A phenylalanine at the very end of the target chain offers a binder a large aromatic ring at a site otherwise rich in charged and polar side chains. The target is a PRC-barrel domain-containing protein from Archaea, possibly just one domain of it, and the binder is a nanobody. All structures and binding effects described here come from computation, and none has been measured in an experiment.

Target sequence: MAKDEPIKSKALFNKVVITNKGYRLGDVDNIIFVVQTGELIKLVLTNQSAYAINLDLEKENGKSVIPYNTIINVGDYIIVDEQKLKEKIF

Starting nanobody: EVQLVESGGGLVQPGGSLRLSCAASGRTSSIYLMGWFRQAPGQEREFVALINLGIGFTDYSDSAKGRFTISRDNAKNTVYLQMNSLKPEDTGVYFCAAKDEFSPTPAYWGQGTQVTVSS

In silico complex, binder last:
């Protein structure tokens, strides 16, 4: 069953981020959001994979970031749309 | 500043081939990533292929894998998209994009070249 209930921000930390094609990108190190609305903007990664390095993702203070609007699902893993991710790096 | 000019588009029958070129000019020495996108009428622009110029890594959309090949010339100022086994759904305007170390997202974009696959 799919669940779209709110979760605490700390529940995102250290989750593994993978693409919908099974490639690991890294682990969530931090989040960036708009304080006024609570809108999640970016996930900040640590321990990025060779695949993520090859894509040369956008950086925040030297760490790779994943745009929120590429996220498909948040469960045991965070799953991102690989096609949209590749589009967003341009 | 970087400017990108696409060429090589045209009308081709299904099953045919085209080779697109993207020539970069201006301050090109720090360009490290180039890619191809396409946009069909009424659709959002979609990713087709990319090449990391520093390490030679290439990647493709699902629709392009096995049919399209991105490559570059030895001078690193021109990339190509070889498109084989073309289908009507490949019809659209194809855009080149490039990033250098000075340009955050969004990248530099070309004006596009039309590809029409029709019998």
């Amino acid at each position: 069953m799919a669940k779209d209930e709110p979760i605490k921000s700390k529940a995102l930390f250290n989750k593994v981020v993978i693409t919908n094609k099974g490639y690991r990108l890294g682990d969530v190190d931090n989040i960036i959001f708009v304080v006024q609305t609570g809108e999640l903007i970016k996930l900040v990664l640590t321990n990025q994979s060779a695949y993520a390095i090859n894509l040369d993702l956008e950086k925040e203070n030297g760490k790779s970031v994943i745009p929120y609007n590429t996220i498909i699902n948040v469960g045991d893993y965070i799953i991102v749309d690989e096609q949209k991710l590749k589009e967003k790096i341009f | 500043e970087v400017q990108l000019v696409e060429s090589g588009g045209g009308l081709v029958q299904p099953g045919g081939s085209l080779r697109l070129s993207c020539a970069a000019s201006g301050r090109t020495s720090s360009i490290y990533l180039m890619g191809w996108f396409r946009q069909a009428p009424g659709q959002e622009r979609e990713f087709v292929a990319l090449i990391n110029l520093g390490i030679g890594f290439t990647d493709y959309s699902d629709s392009a894998k096995g049919r399209f090949t991105i490559s570059r010339d030895n001078a690193k100022n021109t990339v190509y998209l070889q498109m084989n086994s073309l289908k009507p759904e490949d019809t659209g305007v194809y855009f080149c994009a490039a990033k250098d170390e000075f340009s955050p997202t969004p990248a530099y974009w070309g004006q596009g070249t039309q590809v029409t696959v029709s019998s």

Residues are numbered sequentially along each chain, without an antibody numbering scheme. In the starting model, that terminal phenylalanine, F90, is surrounded by binder residues L33, F37, L50, A97, K99 and A107. The binder's F47 lies against target Q83, K86 and E87, while CDR2 meets target Y51 and N54, and CDR1 reaches target D56. This design serves as the first lead.

## Step 1: Y32F

Y32, in CDR1, rests against target D56, and Y32F removes its hydroxyl. Predicted affinity is essentially unchanged, so the starting design remains the current lead. Phenylalanine meets D56 as tyrosine does, which suggests that the hydroxyl contributes little.

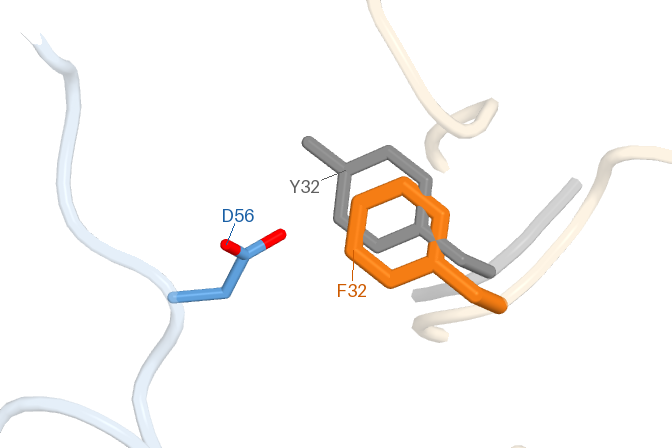
Y32F beside target D56, with the old side chain in gray, the new one in orange and the target in blue. These views use one predicted model apiece and draw its polar contacts as dashes; a bond that most other predictions lack is treated as absent in the text.

## Step 2: Y32I/L33R

This step alters neighbouring CDR1 residues: Y32, against target D56, and L33, against target F90. Predicted affinity decreases, and both edits are dropped. The variant has no reliable pose from which to read contacts. Arginine plausibly fits poorly in the nonpolar surroundings of F90, although the isoleucine may share the blame.

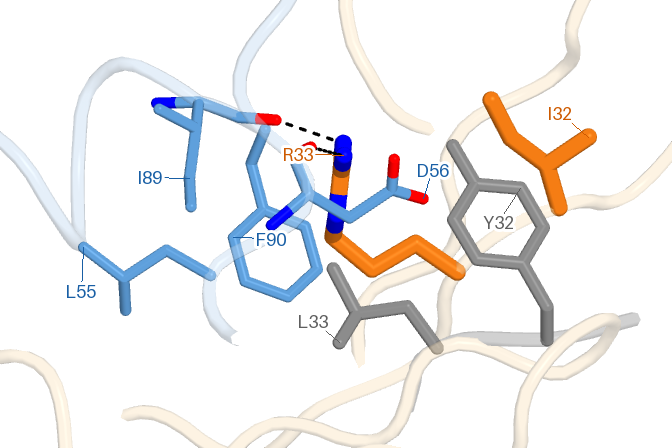
Y32I/L33R with target L55, D56, I89 and F90.

## Step 3: I55S

In CDR2, I55 leans on target N54, and the edit replaces it with a small, polar serine. Predicted affinity increases, making this variant the current lead. S55 forms a hydrogen bond to N54. An asparagine can both donate and accept hydrogen bonds, so a hydroxyl is probably a better partner for it here than a hydrocarbon.

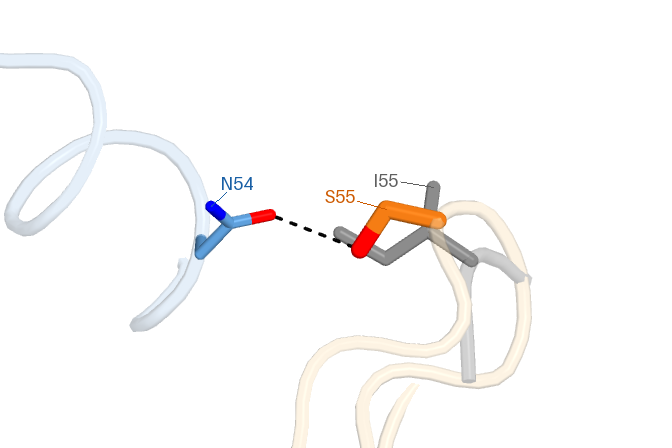
I55S next to target N54.

## Step 4: N52L

The binder's N52, also in CDR2, hydrogen-bonds to the backbone of target N54. With leucine in its place, predicted affinity decreases sharply, and the edit is discarded.

L52 lies against target N54 and D56, and binder L33 gains contact with target I89. However, the backbone hydrogen bond is gone, as is the bond from binder S55 to N54. Leucine is close to asparagine in size but has no polar side-chain atoms, and the added packing apparently cannot repay the lost bonds.

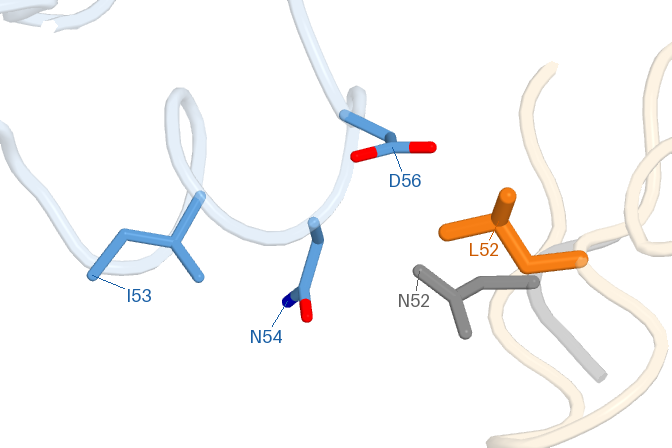
N52L among target I53, N54 and D56.

## Step 5: F57I

F57I swaps the CDR2 ring that covers target Y51 and N54 for a branched aliphatic side chain. The result is a large decrease in predicted affinity, so F57 stays. The variant cannot be placed on the target with confidence. A likely explanation is that isoleucine lacks the broad, flat face that suits a tyrosine ring and an amide.

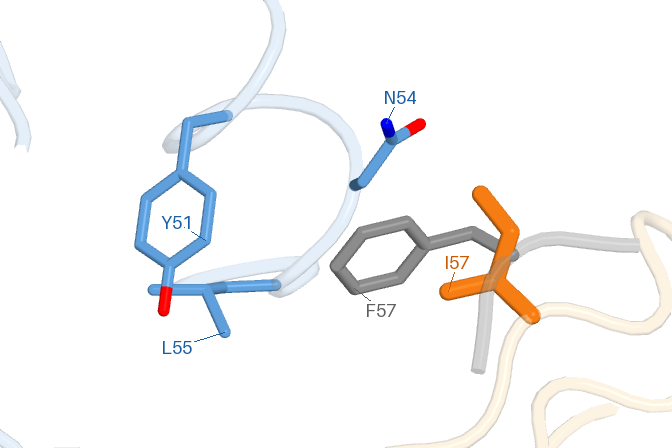
F57I with target Y51, N54 and L55.

## Step 6: D100P/F102G

Neither D100 nor F102, both in CDR3, has a lasting contact with the target. When they become proline and glycine, predicted affinity increases, and both edits join I55S in the current lead.

The backbone of G102 now hydrogen-bonds to target D56, which P100 grazes. Proline restricts a backbone and glycine frees it, so the pair may let the loop settle differently. Removing a negative charge near D56 could also help. The step does not separate these possibilities.

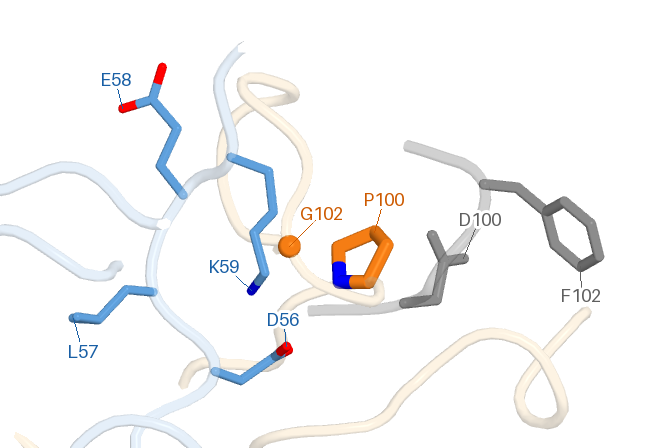
D100P/F102G near target D56, L57, E58 and K59, with the old binder laid onto the new pose.

## Step 7: K99G/A107G

These edits strip the side chains from two CDR3 residues: K99, which touches target I89 and F90, and A107, which also touches F90. Predicted affinity decreases steeply, and the current lead stands. No trustworthy pose emerges. The glycines may remove part of the wall around F90 or make the loop too mobile, and the cost cannot be assigned to either alone.

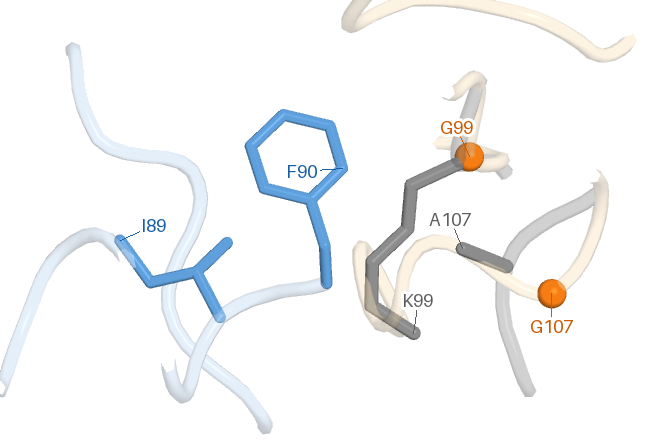
K99G/A107G by target I89 and F90, with the variant laid onto the earlier design's pose.

## Step 8: P104N

P104, in CDR3, sits against target E58. Changing it to asparagine leaves predicted affinity about where it was, and the edit is not kept. N104 also rests on E58, so this contact does not seem to need the proline ring.

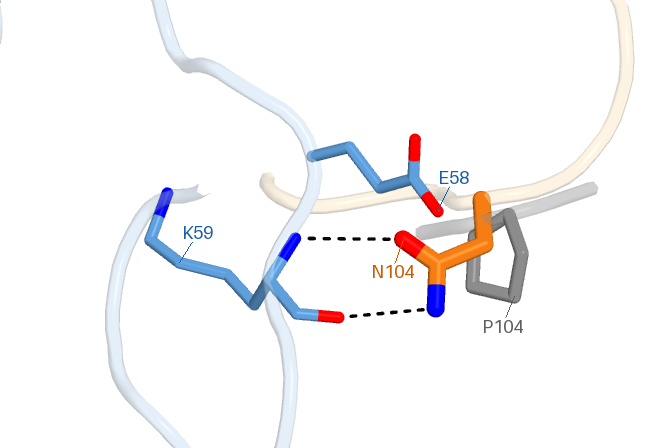
P104N beside target E58 and K59.

## Step 9: F57N/P104I

Here asparagine replaces the binder ring lying on target Y51 and N54, while isoleucine replaces the proline at target E58. Predicted affinity decreases greatly, and neither edit is retained. The modelled pose is too uncertain to interpret. Since position 57 has already proved sensitive and position 104 has accepted a substitution, losing the ring is the likelier cause, though P104I is not tested alone.

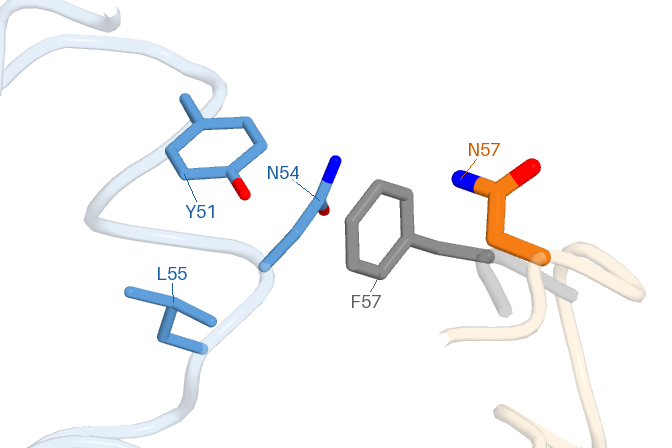
The F57N edit with target Y51, N54 and L55.

## Step 10: Y32L/S103G

In the current lead, Y32 of CDR1 only brushes target D56, and S103 of CDR3 has no consistent partner. Leucine and glycine at these positions bring an increase in predicted affinity, and both are carried forward.

L32 settles against D56, and G103 lightly touches target E58 and K59. Unedited binder residues respond too: L33 now reaches D56, and K99 forms a salt bridge with it and a hydrogen bond to its backbone. The smaller side chains may give the loops room to close around this aspartate and pair its charge, although neither edit can be credited separately.

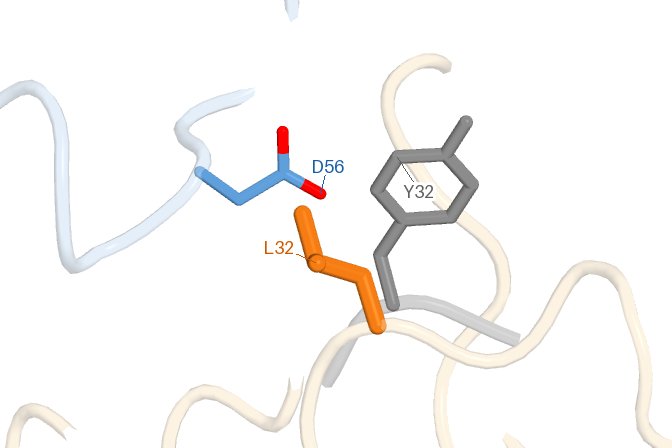
The Y32L edit next to target D56.

## Step 11: G102F/P104N

This CDR3 pair restores phenylalanine at position 102, whose backbone bonds to target D56, and replaces the proline against target E58. Predicted affinity hardly moves, so the current lead is kept.

F102 makes the same backbone hydrogen bond, while N104 has only glancing contact with target E58 and K59. The bond therefore does not appear to require glycine in this design, a reason to be wary of attributing the gain in step 6 to glycine's flexibility.

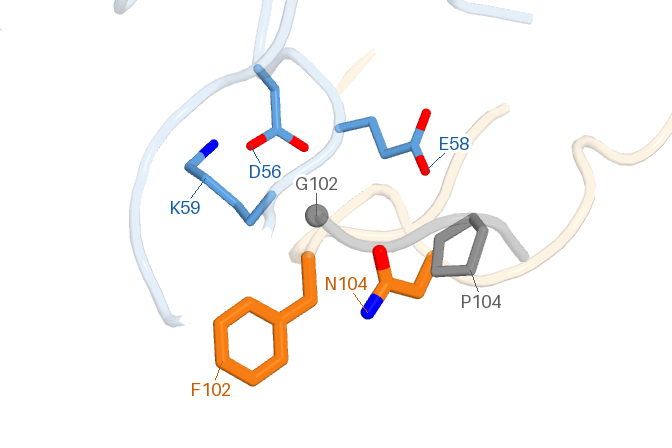
G102F/P104N with target D56, E58 and K59.

## Step 12: L33Y/D59L

Binder L33 touches target D56 and F90. Binder D59, in CDR2, hydrogen-bonds to target Y51 and forms a salt bridge with target K86, while lying near the like charge of target E82. With tyrosine and leucine substituted, predicted affinity decreases markedly, and the pair is rejected.

There is no dependable pose to inspect. Leucine would relieve any repulsion from E82 but can make neither polar interaction, and tyrosine may crowd F90. Either could account for the loss.

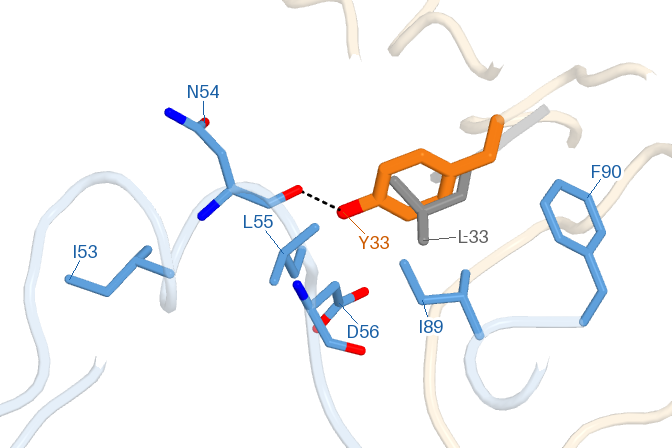
The L33Y edit among target I53, N54, L55, D56, I89 and F90.

## Step 13: P100K/E101D

P100 and E101 of CDR3 both skim target D56, and the edits add a positive charge at the first and shorten the acid at the second. There is no appreciable change in predicted affinity, and neither is adopted.

K100 still only grazes D56, while D101 puts a negative charge close to it. Binder T105 gains contact with target F90, but binder K99 loses its own, and binder L33 parts from D56. These shifts may offset one another, or each may simply matter little.

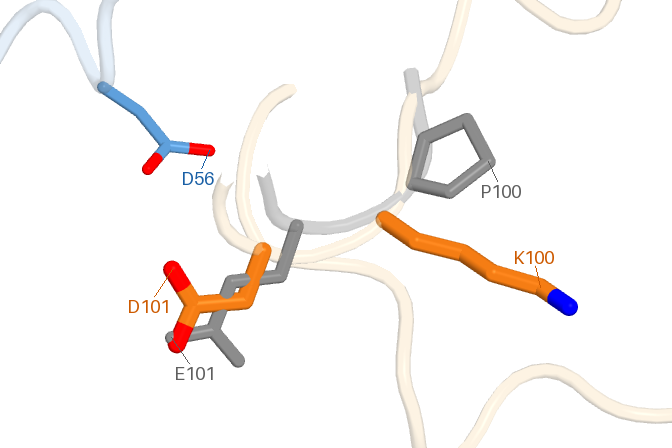
P100K/E101D near target D56.

## Step 14: T105S

T105S removes a methyl group from a CDR3 residue with no persistent target contact in the current lead. Predicted affinity holds roughly level, so threonine stays. S105 hydrogen-bonds to the backbone of target K88 and F90, yet these bonds bring no clear benefit, perhaps because they merely replace bonds to water.

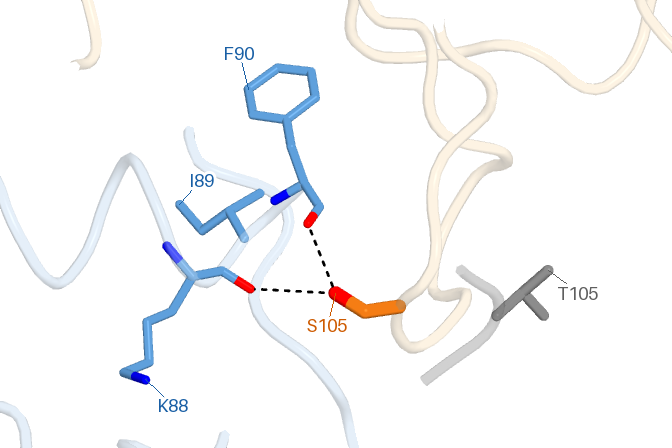
T105S by target K88, I89 and F90, with the old binder laid onto the new pose.

## Step 15: E101R

This edit reverses the charge of binder E101, which lies at the fringe of target D56. Predicted affinity is much the same, and the current lead is unchanged. Arginine stays at that fringe without forming a salt bridge, which may be why its charge makes little difference. Elsewhere, binder Y60 gains a backbone hydrogen bond to target K86, to no evident advantage.

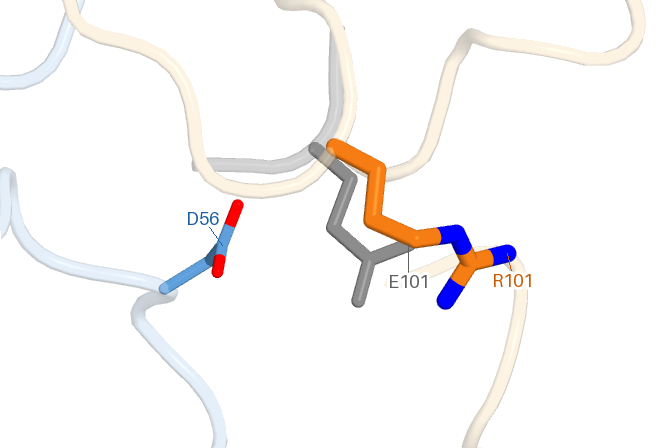
E101R beside target D56.

## Step 16: L50I/F57H

Both edits fall in CDR2, where L50 contacts target K86 and F90, and F57 covers target Y51 and N54. A large decrease in predicted affinity follows, and the pair is set aside.

I50 keeps F90 but loses K86, H57 retains both of its partners, and binder F47 loses its backbone hydrogen bond to target Q83. Altered branching at position 50 or a smaller, more polar ring at position 57 could loosen the fit, but these modest contact changes do not fully explain so large an effect.

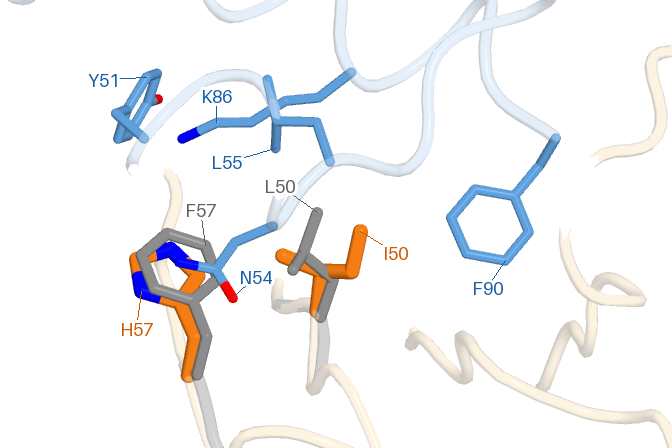
L50I/F57H with target Y51, N54, L55, K86 and F90.

## Step 17: A97F

At the base of CDR3, the methyl group of A97 touches target F90, and the edit adds a phenyl ring to it. Predicted affinity decreases substantially, so alanine is retained.

F97 still contacts F90, but the pose shifts: binder L33 leaves target D56, and binder F47 loses both its packing and its backbone hydrogen bond with target Q83. The small alanine probably leaves the space that F90 occupies, and filling it displaces the binder.

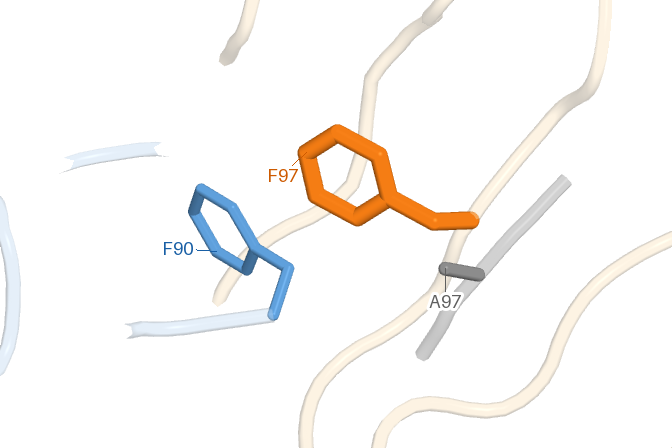
A97F against target F90.

## Step 18: G103N

G103, in CDR3, makes only faint contact with target E58 and K59. Asparagine there leaves predicted affinity about the same and is not carried forward. N103 is just as marginal, and binder Y60 picks up a backbone hydrogen bond to target K86. Position 103 seems to have room for a side chain without needing one.

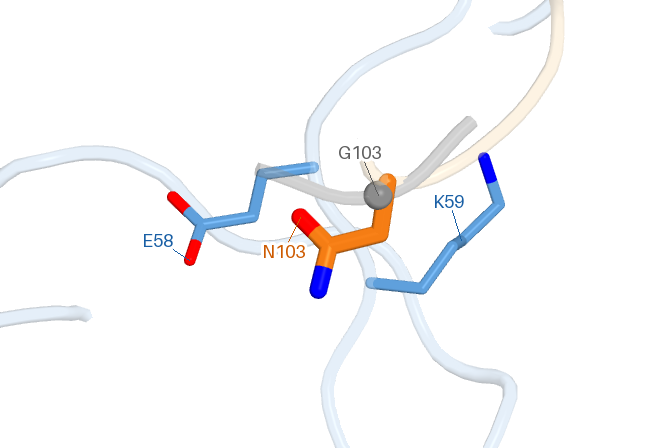
G103N near target E58 and K59.

## What this target wants

The best design is the lead from step 10, which carries Y32L/I55S/D100P/F102G/S103G. Its predicted affinity is far higher than that of the starting nanobody, and its interface is modelled with confidence.

Final nanobody: EVQLVESGGGLVQPGGSLRLSCAASGRTSSILLMGWFRQAPGQEREFVALINLGSGFTDYSDSAKGRFTISRDNAKNTVYLQMNSLKPEDTGVYFCAAKPEGGPTPAYWGQGTQVTVSS

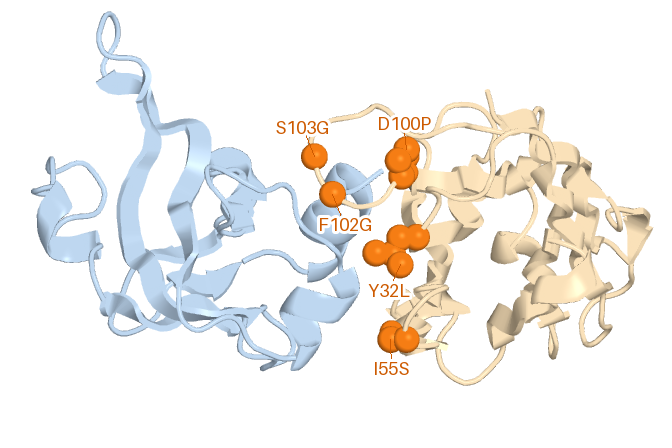
The whole final complex, with the target in pale blue, the binder in pale orange and the side chains that differ from the start as orange spheres.

The predictions favor a largely nonpolar pocket for target F90, lined by binder L33, F37, L50, A97, A107, W109 and the long side chain of K99, with position 97 kept small. Beside it, binder F47 lies along target Q83, K86 and E87, and binder D62 pairs with target K21, although no edit tests these framework positions.

In CDR2, they favor phenylalanine at 57 over target Y51 and N54, with small hydrogen-bonding side chains, N52 and S55, directed at N54. Binder D59 provides an acid for target Y51 and K86. Around target D56, the preferred arrangement combines leucine at 32, lysine at 99 and a backbone hydrogen bond from position 102. Once that is in place, binder positions 100 to 105 tolerate a range of side chains with little predicted gain or loss.

The changes to avoid, by these predictions, are added bulk at 97, loss of the phenyl ring at 57 and a hydrophobic replacement for N52. Charged or larger residues at 33, altered branching at 50, loss of the acid at 59 and glycines at 99 and 107 also look unfavorable, though each appears only alongside another edit.